# Nanobody design against an IrrE N-terminal-like domain

The target was an IrrE N-terminal-like domain-containing protein, possibly just one domain of it.

Target sequence: MDKVKIGGIVYSVEIKEDLVGHTGNWGETNLKKTTIVLDSNMSKQRTDQTLVHEIVHGIFEEAGFEQDEDKVNRLGIVLYQVLKDNDFSFLRDERIINTKDGPYVVD

Starting nanobody (VHH) sequence: QVQLVEYGGGSVQAGGYLRLSCVASGSIYSIHETGWYRQAPGKERELVASIDVYGGTEYADSVKGRFTISRDNAKNTVYLQMNSLKPEDTAVYYCAAIIFSRPPTTYWGQGTQVTVSS

Computed backbone of the complex, before any changes:
Amino acid sequence: MDKVKIGGIVYSVEIKEDLVGHTGNWGETNLKKTTIVLDSNMSKQRTDQTLVHEIVHGIFEEAGFEQDEDKVNRLGIVLYQVLKDNDFSFLRDERIINTKDGPYVVD
Amino acid sequence: QVQLVEYGGGSVQAGGYLRLSCVASGSIYSIHETGWYRQAPGKERELVASIDVYGGTEYADSVKGRFTISRDNAKNTVYLQMNSLKPEDTAVYYCAAIIFSRPPTTYWGQGTQVTVSS
Repeated sequence: MDKVKIGGIVYSVEIKEDLVGHTGNWGETNLKKTTIVLDSNMSKQRTDQTLVHEIVHGIFEEAGFEQDEDKVNRLGIVLYQVLKDNDFSFLRDERIINTKDGPYVVD
Repeated sequence: QVQLVEYGGGSVQAGGYLRLSCVASGSIYSIHETGWYRQAPGKERELVASIDVYGGTEYADSVKGRFTISRDNAKNTVYLQMNSLKPEDTAVYYCAAIIFSRPPTTYWGQGTQVTVSS
């Protein structure tokens, strides 16, 4: 994933070489630049969980909440589980109806 | 703000088994990952097994097929089942919990000795 839309704002998602060595952080969200950066030396699973954590920072900003690392951490953990346990593709589905005149999209 | 207490260490003959427990208290809702690490005399501390909030597990190659990590959320406890123990498994075993913060913070237990005799 190289970008994510949060509250209608497009955030770029970038892998940064040795982010942990430079900053101590697995990931960072820059709200002014609308960028998310993730460390290059994490497992896929840790990378995905970190991405969800950084998205919650963006959610707080776009929802008008004051940033709070403890709340973001706890929300990110449960949100990751919700996303892993469920299929939300129905929220974006376009249904195609086949007719004698050919297919067309139904919202 | 996370406290970890290990149980279940001891001495056993090669080919035997032990079950370690790690009981967490405090800020447990913030724990991103819990793992078992070990350190033998004169060696670096190494990951043995870890389990994350979704139940994803990771194992060191040296213990795959012999060790199993599991979690009981009702008891806030993470277990390490160690089967087919070998003398090279002798080490102090540490429980660690990682809280994702800026920077990530790791909390360690006191360690428990595991000794495997020939």

The site on the target was mostly helical, spanning Q45 to H57 and E69 to K84, beside a loop carrying W26. It included the basic R46, the acidic E54 and E69, and nonpolar surface at I77 and Y80.

All structures and binding effects here came from computation, not experiment. Numbering is sequential along each chain and follows no antibody scheme. Every replacement was in the binder, and each design was compared with its parent, the best design up to that point.

## 1. Y54W+R102S

In CDR2, Y54 lay against target Y80, K84 and D85 and hydrogen-bonded to D85. In CDR3, R102 formed a salt bridge with target E54 and touched N25, H57 and E69. For this variant, predicted affinity declined sharply. No reliable binding pose emerged. Losing the salt bridge was a plausible cause, but the two replacements were not separated.

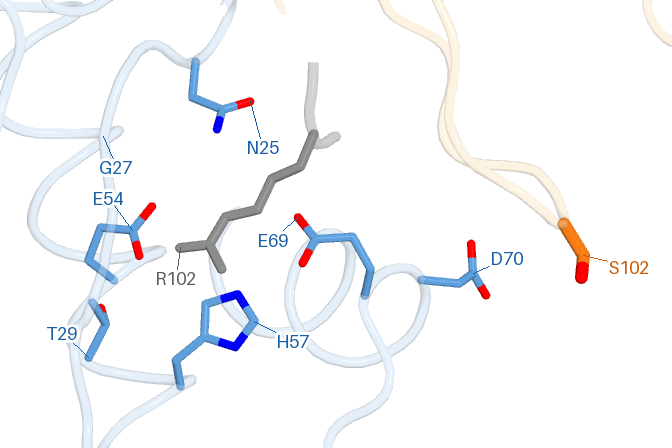
R102S overlaid on the parent's pose, with the old side chain gray, the new one orange and target residues, including E54, H57 and E69, blue. The close-ups each come from a single predicted structure, whose polar contacts are dashed; the text counts only contacts that most of the models share.

## 2. S30D+E33R+Y54W

In CDR1, S30 hydrogen-bonded to target D70 and, through backbone, to N73, while E33 paired with target R46. Y54 rested on target Y80, K84 and D85. The combination severely impaired modelled binding. The binder could not be placed with confidence, perhaps because D30 and R33 would each face a like charge.

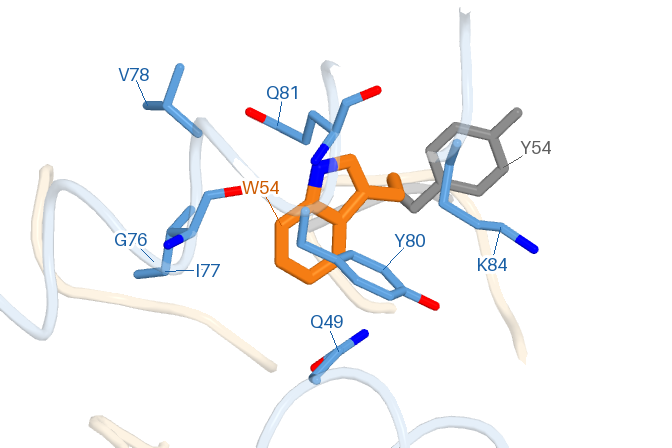
Y54W overlaid on the parent's pose, near target I77, Y80, Q81 and K84.

## 3. E33W

Here only E33, the salt-bridge partner of target R46, was replaced. The variant was expected to bind far less tightly than the parent. Its pose was uncertain. Tryptophan removed the charge and added bulk, and either could have been responsible.

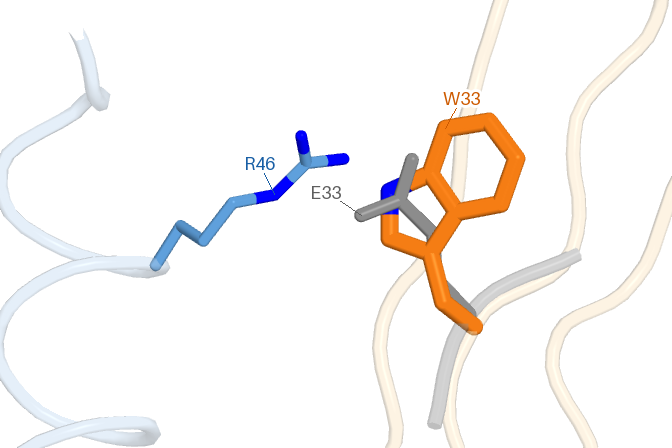
E33W overlaid on the parent's pose, beside target R46.

## 4. I31P

I31 in CDR1 only grazed target I77. With I31P, the binder was predicted to hold the target much less firmly. No dependable pose was found. So faint a contact did not explain the loss; isoleucine may instead have supported the shape of CDR1.

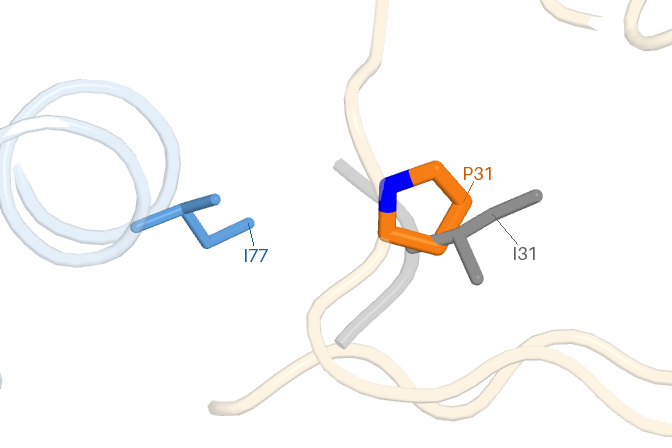
I31P beside target I77.

## 5. Y54L+S101R

Y54 contacted target Y80, K84 and D85, whereas S101 in CDR3 just brushed target E69. The pair lowered computed affinity. The new contacts were unresolved, so neither replacement could be singled out, but adding a positive charge near E69 evidently did not outweigh the pair's costs.

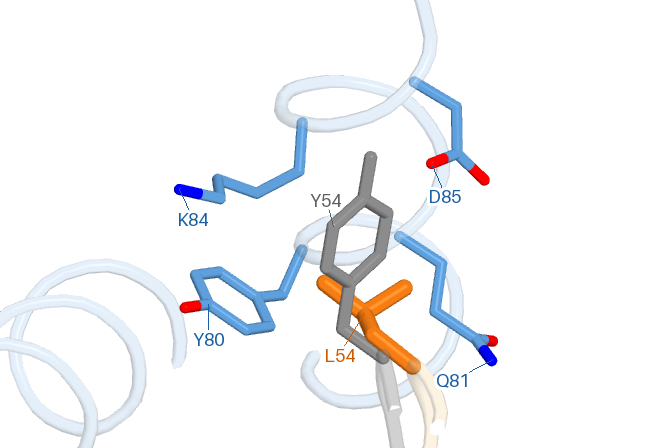
Y54L with target Y80, Q81, K84 and D85.

## 6. I31L

I31, in marginal contact with target I77, became its isomer leucine. Predicted binding deteriorated greatly. The model settled on no clear pose. Since both proline and leucine fared badly, the loop may have depended on the β-branched shape of isoleucine.

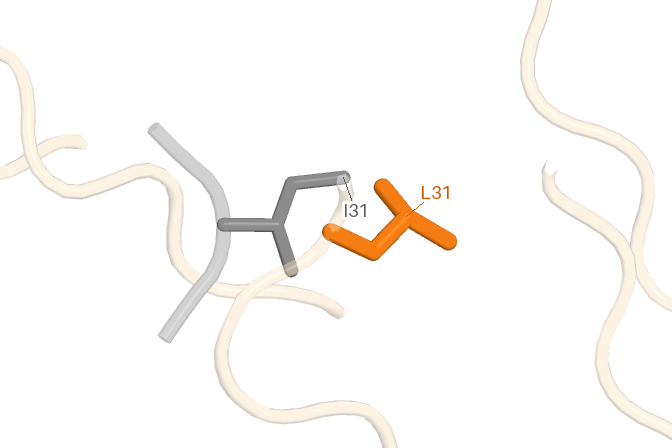
I31L overlaid on the parent's pose, with no target residue near enough to draw.

## 7. S101N

S101, which scarcely reached target E69, became asparagine. For this variant, computed affinity held about steady, and the parent was kept. N101 touched E69 just as lightly, which probably explained the tolerance. Elsewhere, binder V53 stopped packing against target Q81 and binder F100 lost its backbone hydrogen bond to target N73, at no evident cost.

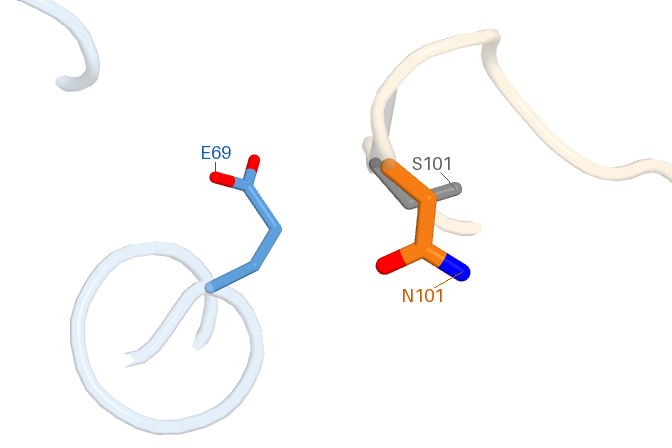
S101N beside target E69.

## 8. F100P

F100 in CDR3 nestled among target W26, T50 and H53 and made a backbone hydrogen bond to N73. F100P badly impaired predicted binding. No trustworthy pose remained. Proline lacks both the aromatic ring and a backbone NH, so it probably sacrificed packing and may have distorted the loop.

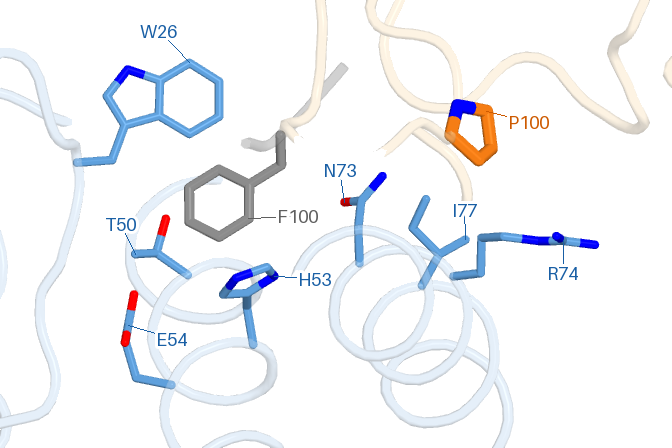
F100P overlaid on the parent's pose, near target W26, T50, H53 and N73.

## 9. S30Y+D52E+G56L

S30 hydrogen-bonded to target D70 and N73. In CDR2, D52 hydrogen-bonded to target Q49, and G56 skimmed target Q45. The variant was expected to bind far less tightly than the parent. Its contacts could not be assigned. All three residues grew, so crowding was a possible cause.

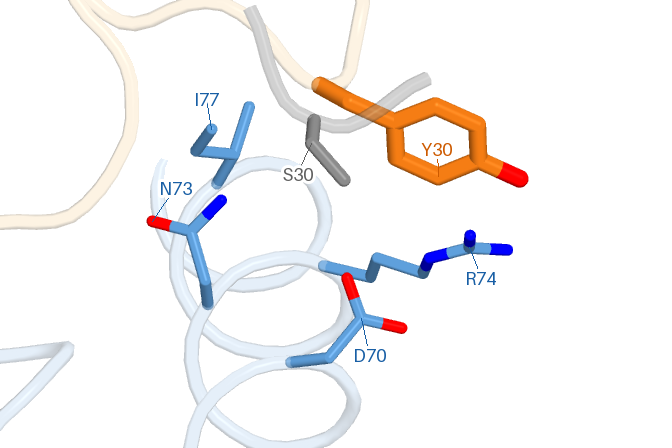
S30Y with target D70, N73, R74 and I77.

## 10. I99V+S101R+P104R

Within CDR3, I99 and S101 lightly touched target N73 and E69 respectively, and P104 leaned on target W26. With these replacements, the modelled binder held the target much less firmly. It had no well-defined pose. Losing the proline's packing and rigidity may have mattered, although S101R was also present in the weakened design 5.

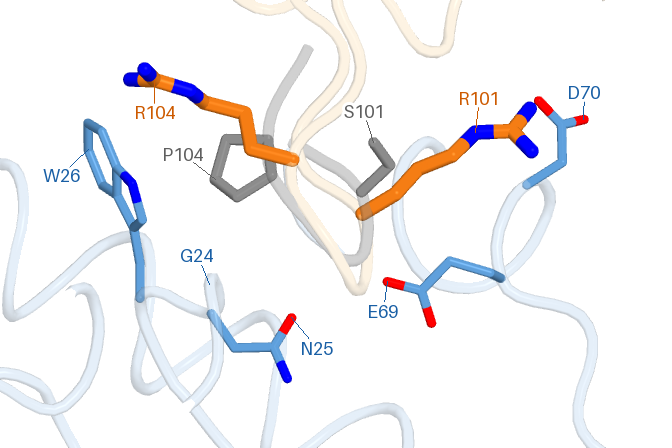
P104R and S101R with target G24, N25, W26, E69 and D70.

## 11. D52Y

D52 made a hydrogen bond to target Q49. D52Y raised predicted affinity, and this design became the parent.

Y52 hydrogen-bonded to target S43 and packed against Q45 and R46. Nearby, binder Y54 gained packing with target Q81 and lost it with K84 and D85, while binder V53 lost its packing with Q81. The ring probably helped by covering the aliphatic parts of Q45 and R46 while the residue still offered a polar contact.

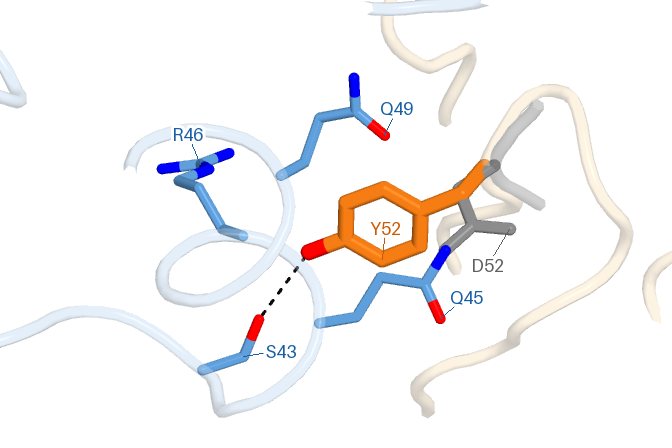
D52Y with target S43, Q45, R46 and Q49.

## 12. R102G

In the new parent, R102 formed salt bridges with target E54 and E69, hydrogen-bonded to H57 and the G27 backbone, and lay along N25. After R102G, computed binding deteriorated. The pose became unreliable, probably because glycine offered nothing to the acidic patch and made CDR3 more flexible.

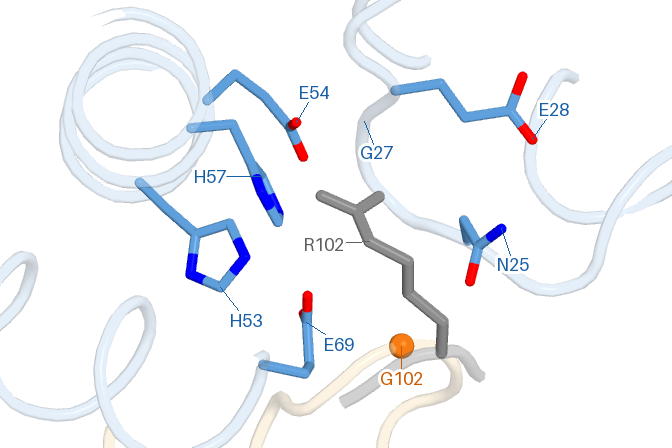
R102G near target N25, G27, E54, H57 and E69.

## 13. E33Q

E33 still formed its salt bridge with target R46. For the E33Q variant, predicted affinity declined steeply. No convincing pose was obtained. Glutamine is close to glutamate in size but neutral, so this result and E33W together pointed to the negative charge as the important feature.

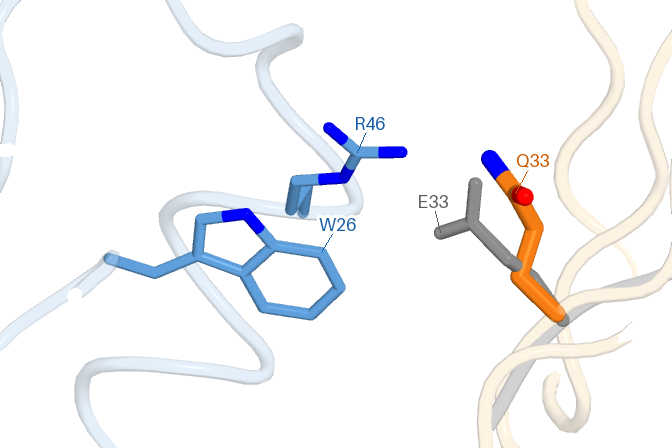
E33Q overlaid on the parent's pose, with target W26 and R46.

## 14. E58D+S101T

E58 in CDR2 hydrogen-bonded to target S43, and S101 sat at the fringe of target E69. The pair impaired modelled binding. D58 only just reached target S43 and Q45, T101 made no consistent contact, and binder Y54 no longer packed against target Q81. Aspartate may have been too short to keep the hydrogen bond, though threonine could also have contributed.

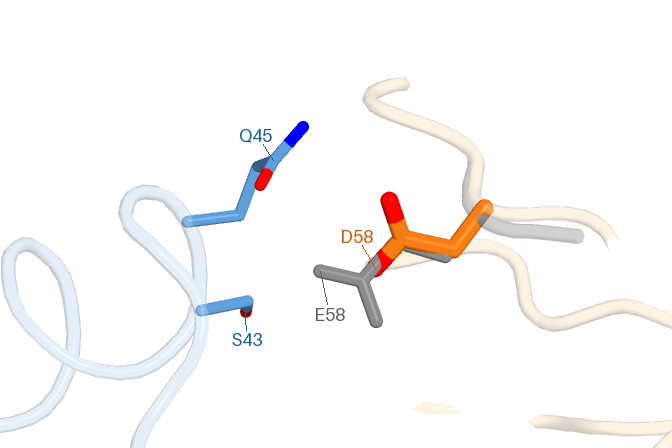
E58D with target S43 and Q45.

## 15. H32V+Y54Q

In the parent, H32 of CDR1 rested against target W26 and Q49, and Y54 against target I77, Y80 and Q81. The variant was expected to bind more tightly than the parent, so both replacements were carried forward with D52Y.

V32 packed against target W26 and I77, Q54 lay against target Y80 and K84, and binder F100 gained packing with target N73. A compact hydrophobic side chain plausibly suited the space between W26 and I77, but neither replacement was tested alone. In this setting, position 54 did not need a ring.

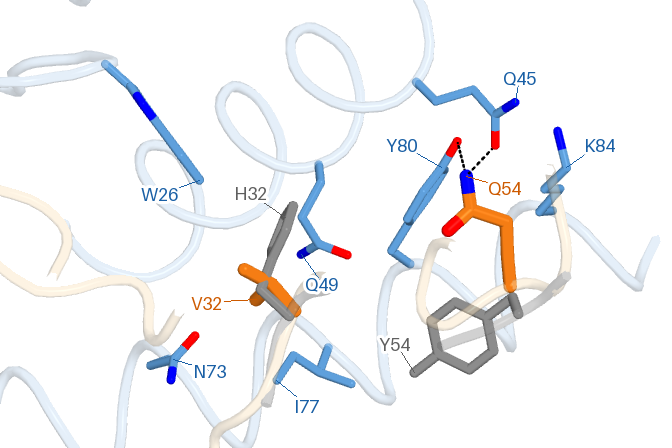
Y54Q and H32V near target W26, Q49, I77, Y80 and K84.

## 16. Y29R+G56A+F100H

Y29 in CDR1 made glancing contact with target R74 and I77, as G56 did with target Q45. F100 sat against target W26, T50, H53 and N73. With these replacements, the binder was predicted to hold the target more firmly, and all three joined the parent.

H100 kept the packing with target W26, T50 and H53 and added hydrogen bonds to Q49 and H53. A56 packed against target Q45, and binder V32 gained contact with target Q49. R29 lay near target R74, a like charge, which offered no obvious benefit. The added hydrogen bonds and packing probably accounted for the gain, though their shares were unknown.

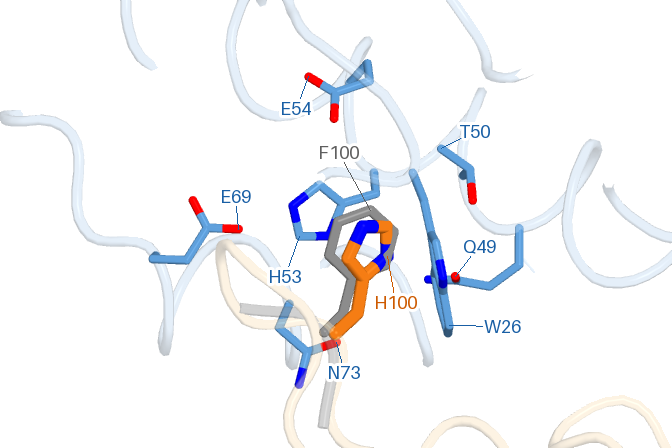
F100H near target W26, Q49, T50 and H53.

## 17. H100F+R102N

H100 packed against target W26, T50 and H53 and hydrogen-bonded to Q49 and H53. R102 paired with target E54 and E69 and contacted N25 and the G27 backbone. These replacements lowered predicted affinity, and the parent was retained.

F100 kept the packing without the hydrogen bonds. N102 touched target N25 and hydrogen-bonded to E69 but formed no salt bridges. Binder Q54 gained packing with target Q81, while binder V32 lost contact with target Q49 and binder V53 lost its backbone hydrogen bond to Q81. Lost polar interactions at either replaced position could have caused the decline.

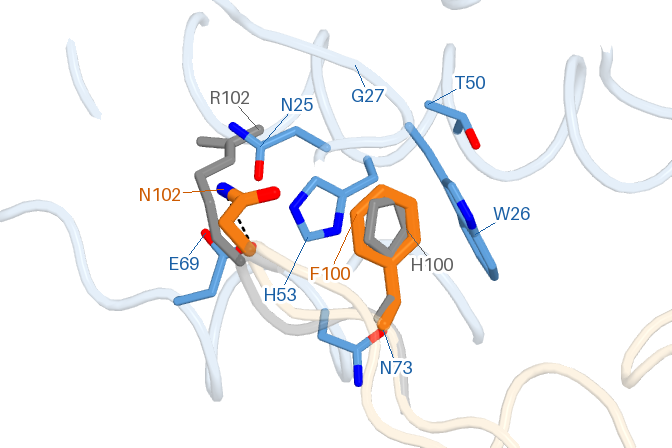
H100F and R102N near target N25, W26, T50, H53 and E69.

## The best design and what the target favored

Design 16 was the best overall, carrying Y29R+H32V+D52Y+Y54Q+G56A+F100H. It was predicted to bind far better than the starting nanobody, although confidence in its modelled interface was only moderate.

Final sequence: QVQLVEYGGGSVQAGGYLRLSCVASGSIRSIVETGWYRQAPGKERELVASIYVQGATEYADSVKGRFTISRDNAKNTVYLQMNSLKPEDTAVYYCAAIIHSRPPTTYWGQGTQVTVSS

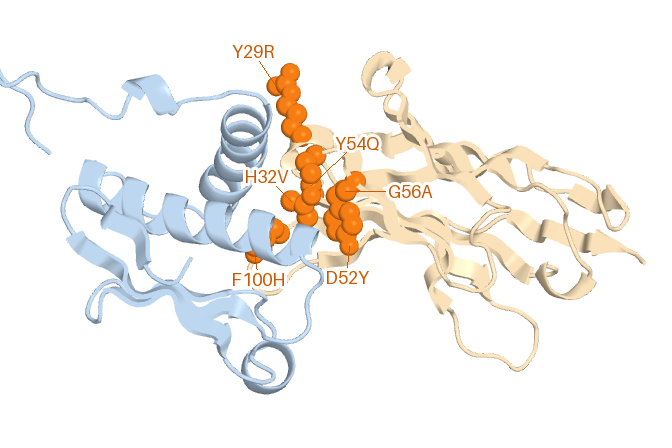
The final complex, with the target pale blue, the binder pale orange and side chains that differ from the start as orange spheres.

The predictions favored two charged anchors on the binder: glutamate at 33 for target R46, and arginine at 102 for target E54 and E69. They also favored surrounding target W26 with the nonpolar V32, I98 and P104 and an aromatic ring at 100, where histidine could add hydrogen bonds.

In CDR2, tyrosine at 52, against target S43, Q45 and R46, was the only replacement to improve predicted binding on its own. The best design also placed V53 against target I77, Q54 against target Y80 and K84, and a small alanine at 56 against target Q45. It kept S30 as a hydrogen-bond partner for target D70 and N73.

The predictions argued against removing either anchor's charge, putting proline at 100, or exchanging I31 for proline or leucine, despite its slight contact with the target. Larger residues at 30, tryptophan or leucine at 54, aspartate at 58 and arginine at 101 or 104 were tried only in combinations that fared worse, so the case against each was weaker.